The target is the ribonuclease P protein component of Leuconostoc mesenteroides subsp. mesenteroides.

Target sequence: MRKTFRIKKPEEFQHVFNKHRSVANKYFIVYQMDKPEQKHFRVGLSVSKKVGKAHERVWVKRRIRQSLLELKPELPQELDLLVIARPAAAHRSQKFLKNQMIHVLKLAKILKEENE

Starting minibinder sequence: DDELEEALEEVAKELGLKIKIRMGGDDKEPGLVLYVERKGPNEFDVRTTLNGKILAFFKEFPDPNASPYEVARDILENMLEIKEAKKAYQ

All structures and effects on binding described here are computational predictions, not measurements.

Trial 1 substitutes E to Q at position 81, in the binder's second helix, where the glutamate hydrogen-bonds to target S48 and rests against S48 and P87. The variant is predicted to be neutral for binding. Glutamine touches both residues but drops the hydrogen bond, which suggests that bond adds little here. The starting design remains the template, the best design so far and the basis of the next trial.

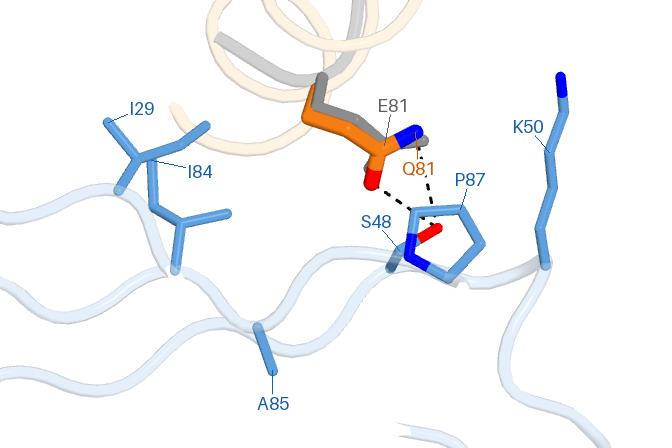
E to Q at position 81, with the old side chain gray, the new one orange, and target I29, S48, K50 and P87 blue. Dashes in these pictures mark polar contacts in a single prediction; only those that persist from model to model count as bonds in the text.

Trial 2 substitutes Y to L at position 89, in the same helix. The tyrosine lies against target F13 and F17 and makes backbone-mediated hydrogen bonds with Q14 and L45. Under this substitution, predicted affinity moves downward. The variant has no reliable modelled placement, so contacts cannot explain the loss.

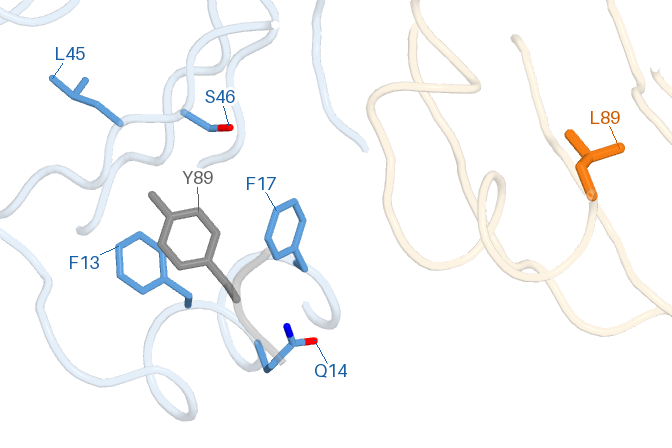
Y to L at position 89, overlaid on the template's pose near target F13, Q14, F17 and L45.

Trial 3 substitutes A to F at position 85, where the helix brings the alanine's methyl group against target F17 and I84. With phenylalanine in place, the binder is expected to underperform the template. Its new contacts are uncertain, but a ring probably needs more room than this site offers.

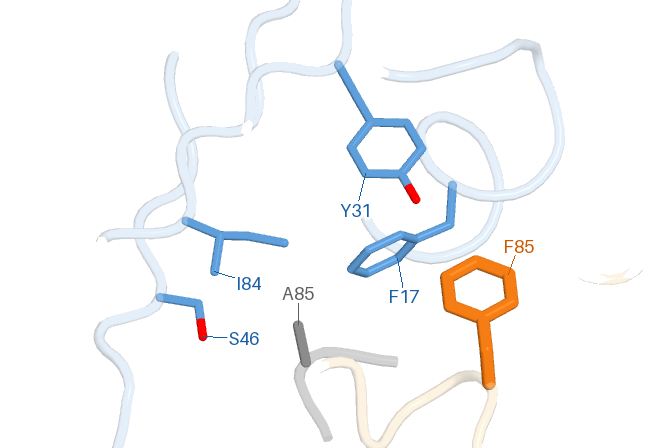
A to F at position 85, overlaid on the template's pose near target F17, Y31, S46 and I84.

Trial 4 substitutes F to E at position 61, in the binder's fourth strand. The ring contacts target V23 and L107, while the backbone pairs with A24. Following the change, the complex shows impaired binding in the prediction. No dependable pose emerges, though placing a charge against two hydrophobic side chains is a likely cost.

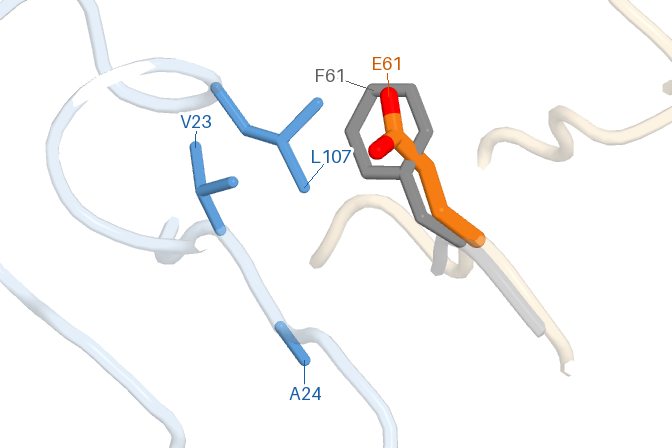
F to E at position 61, overlaid on the template's pose near target V23, A24 and L107.

Trial 5 substitutes F to W at position 61, enlarging the ring that meets target V23 and L107. This binder is predicted to bind more weakly. Its position on the target is unresolved, but the two substitutions here suggest that size and shape matter alongside hydrophobicity.

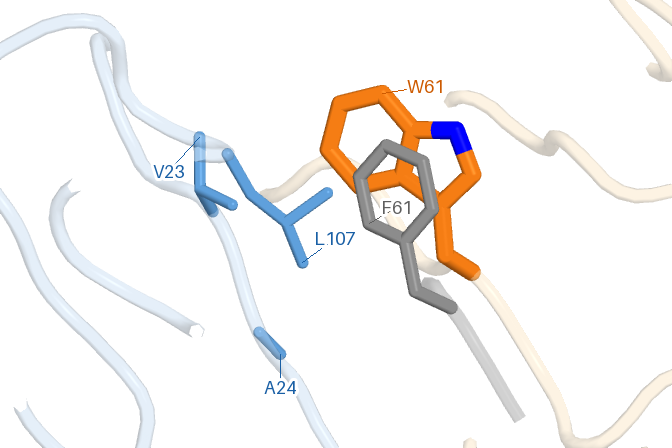
F to W at position 61, with target V23, A24 and L107.

Trial 6 substitutes Y to V at position 89, removing the ring beside target F13 and F17. The computed verdict is neutral for binding, and the template keeps its tyrosine. Valine still touches both phenylalanines without the hydrogen bonds to Q14 and L45, so neither those bonds nor the ring seems essential. The contacts do not show why leucine fares worse.

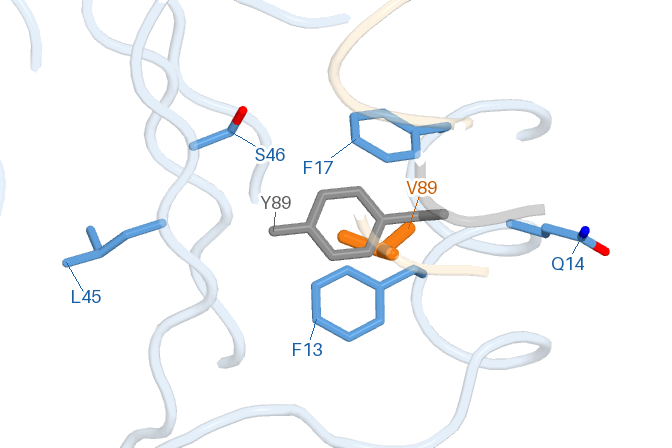
Y to V at position 89, with target F13, Q14, F17 and L45.

Trial 7 substitutes A to W at position 85, putting the largest side chain where a methyl group meets target F17 and I84. Modelled affinity moves downward. The variant cannot be placed with confidence, and crowding is again the plausible cause.

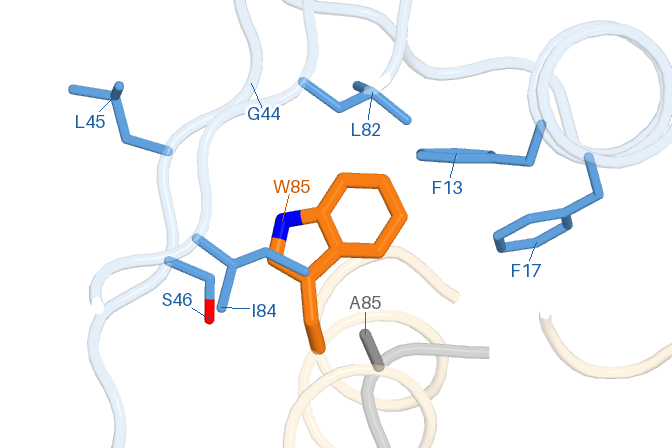
A to W at position 85, with target F13, F17, L45, S46 and I84.

Trial 8 substitutes K to E at position 59, a strand residue whose backbone hydrogen-bonds to the backbones of target S22 and A24. With glutamate in place, the binder is predicted to underperform the template. There is no trustworthy pose to inspect. Glutamate could make the same backbone bonds, so the cost may lie in the reversed charge or a weaker preference for strand structure.

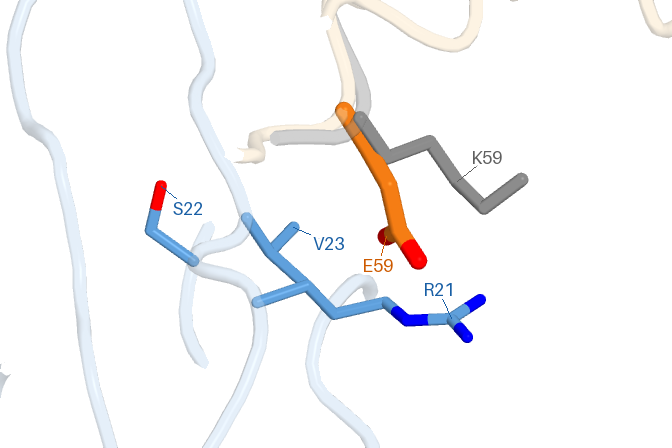
K to E at position 59, overlaid on the template's pose near target R21, S22 and V23.

Trial 9 substitutes N to I at position 78, where the helix holds a polar amide against target I29 and R86. Following this substitution, the complex shows greatly improved predicted binding. Isoleucine keeps both contacts and adds target A24, probably because a branched hydrocarbon better suits this largely nonpolar patch. Target R86 also trades its salt bridge with binder E60 for one with D74, and gains contact with binder E81. This variant becomes the template.

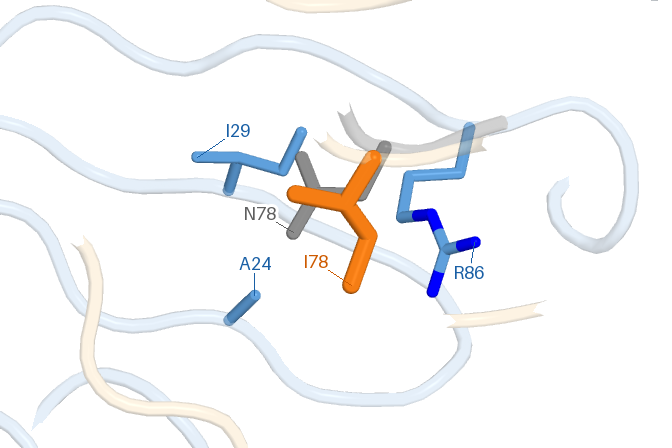
N to I at position 78, with target A24, I29 and R86.

Trial 10 substitutes E to F at position 81. In the current template, the glutamate lies along target R86 and forms a salt bridge with it. This binder is predicted to bind far more weakly. The ring touches target S48, R86 and P87, but that packing apparently cannot replace the charge pair.

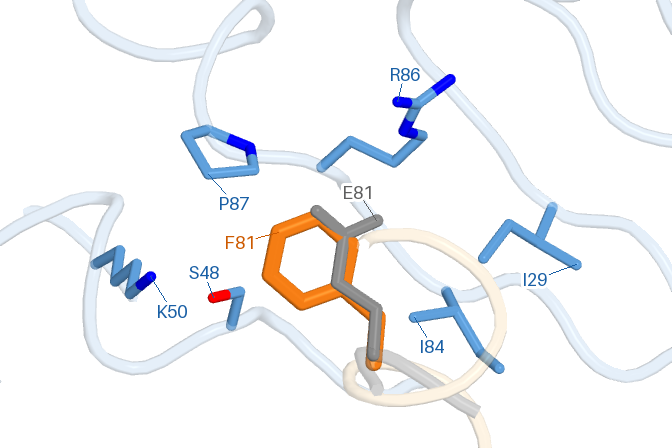
E to F at position 81, with target I29, S48, R86 and P87.

Trial 11 substitutes E to L at position 81, exchanging the same partner of target R86 for an aliphatic side chain. The predicted verdict is destabilizing for binding. Leucine reaches target I29, S48 and R86 but cannot form a salt bridge. Since glutamine is tolerated in the starting design, the position seems to prefer a polar residue.

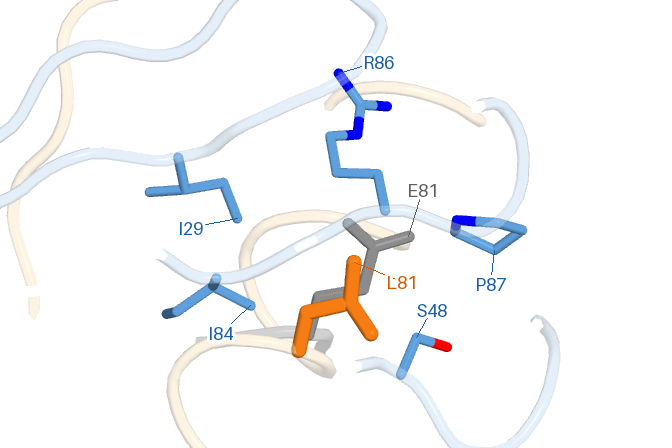
E to L at position 81, with target I29, S48, R86 and P87.

Trial 12 substitutes D to R at position 74, the helix's other salt bridge to target R86. Under this substitution, computed affinity moves sharply downward. The new arginine sits close to R86, so attraction likely gives way to repulsion. Binder F61 and I78 also lose their contacts with target A24.

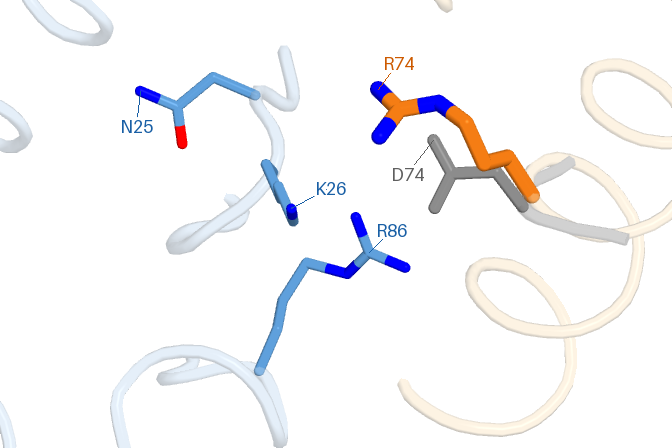
D to R at position 74, with target N25, K26 and R86.

Trial 13 substitutes A to L at position 85, where the alanine still nestles against target F17 and I84. With leucine in place, the binder is expected to underperform the template by a wide margin. Leucine touches the same pair, but binder I78 loses target A24 and binder I82 loses target I29. The extra bulk appears to push the helix away, consistent with both aromatic substitutions here.

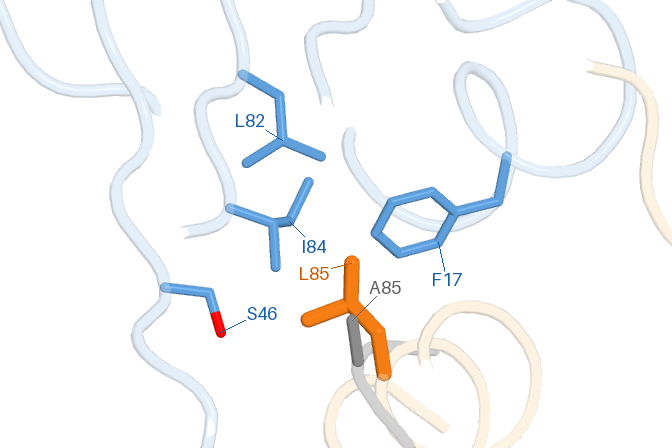
A to L at position 85, with target F17, S46, L82 and I84.

Trial 14 substitutes I to Y at position 82, a helix residue seated on target I29 and Y31. The complex shows severely impaired binding in the prediction. The tyrosine keeps target Y31 but exchanges I29 for F17, while binder Y89 loses its contact with F17. The longer side chain probably fits poorly in the isoleucine's space and disturbs nearby packing.

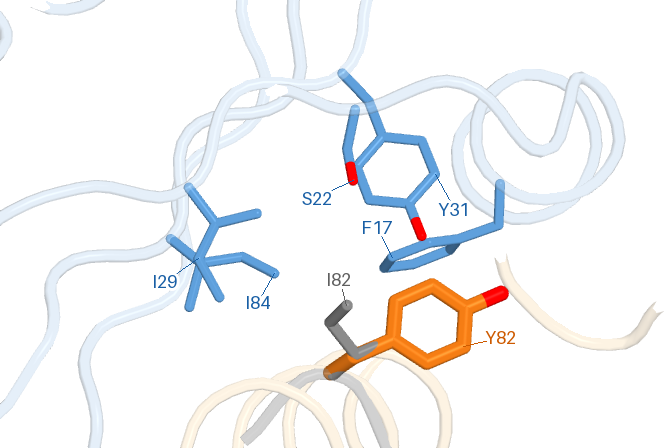
I to Y at position 82, with target F17, S22, I29, Y31 and I84.

Trial 15 substitutes K to F at position 83, a helix residue with no consistent target contact. Following the change, this binder is predicted to bind more strongly. Phenylalanine makes no lasting contact either. Elsewhere, binder F57 gains contact with target H20, and binder F61 loses its backbone bond to target A24. These shifts do not clearly explain the gain, which may arise within the binder's own fold. The variant, carrying I78 and F83, becomes the template.

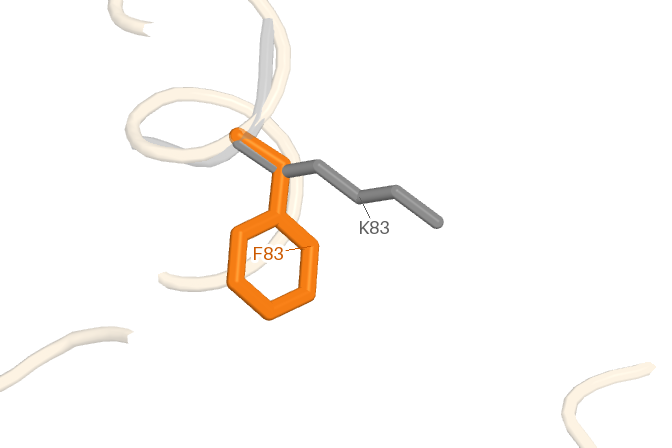
K to F at position 83, with no target residue near enough to be drawn.

Trial 16 substitutes E to F at position 60, a strand residue that now only grazes target A24. The computed verdict is stabilizing for binding. The ring settles against target A24 and N25, and the backbone bond between binder F61 and target A24 returns. With the glutamate no longer paired to target R86, a ring likely adds packing at little cost. F60 joins the template.

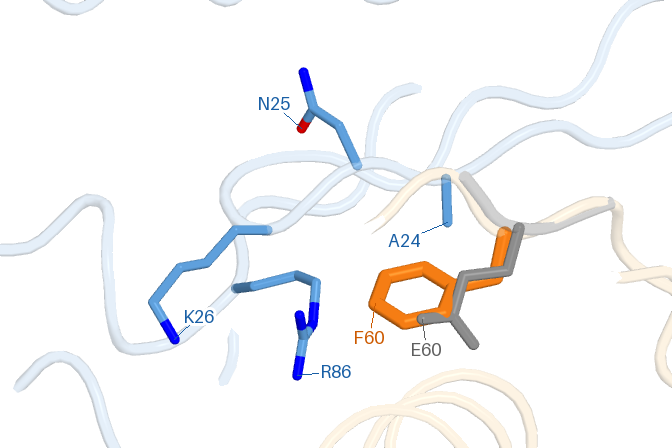
E to F at position 60, with target A24, N25, K26 and R86.

Trial 17 substitutes E to D at position 84, where the glutamate extends from the helix to touch target K49 and hydrogen-bond to its backbone. Predicted affinity does not move appreciably. The shorter aspartate holds no regular contact, suggesting that this interaction contributes little. The template keeps E84.

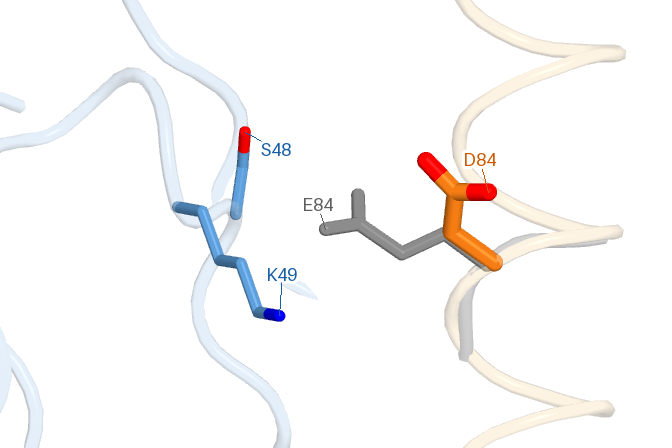
E to D at position 84, with target S48 and K49.

The best design overall is the variant from trial 16, combining N to I at position 78, K to F at position 83 and E to F at position 60. Its interface is modelled with confidence, and it is predicted to bind far better than the starting design.

Final sequence: DDELEEALEEVAKELGLKIKIRMGGDDKEPGLVLYVERKGPNEFDVRTTLNGKILAFFKFFPDPNASPYEVARDILEIMLEIFEAKKAYQ

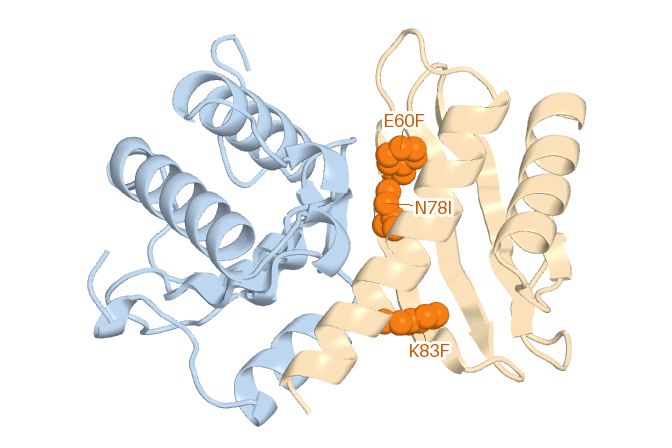
The final complex, with the target pale blue, the binder pale orange, and the side chains that differ from the start as orange spheres.

Against this target, the predictions favor a binder that presents a strand beside a closely packed helix. On the strand, binder K59 and F61 pair through their backbones with target S22 and A24. Phenylalanine suits both position 60, over target A24 and N25, and position 61, against target V23 and L107. On the helix, they favor isoleucines at 78 and 82 around target I29, a small alanine at 85 against target F17 and I84, and acidic residues at 74 and 81 beside target R86. Phenylalanine at 83 seems to help indirectly. Position 84 accepts either acid, and position 89 accepts tyrosine or valine in the starting design.

The predictions disfavor bulk at binder position 85, tyrosine at 82, a positive charge at 74, hydrophobic replacements at 81, glutamate at 59 or 61, tryptophan at 61 and leucine at 89. Added hydrophobic surface appears to pay where it fits the available space and leaves target R86 its acidic partners on the helix.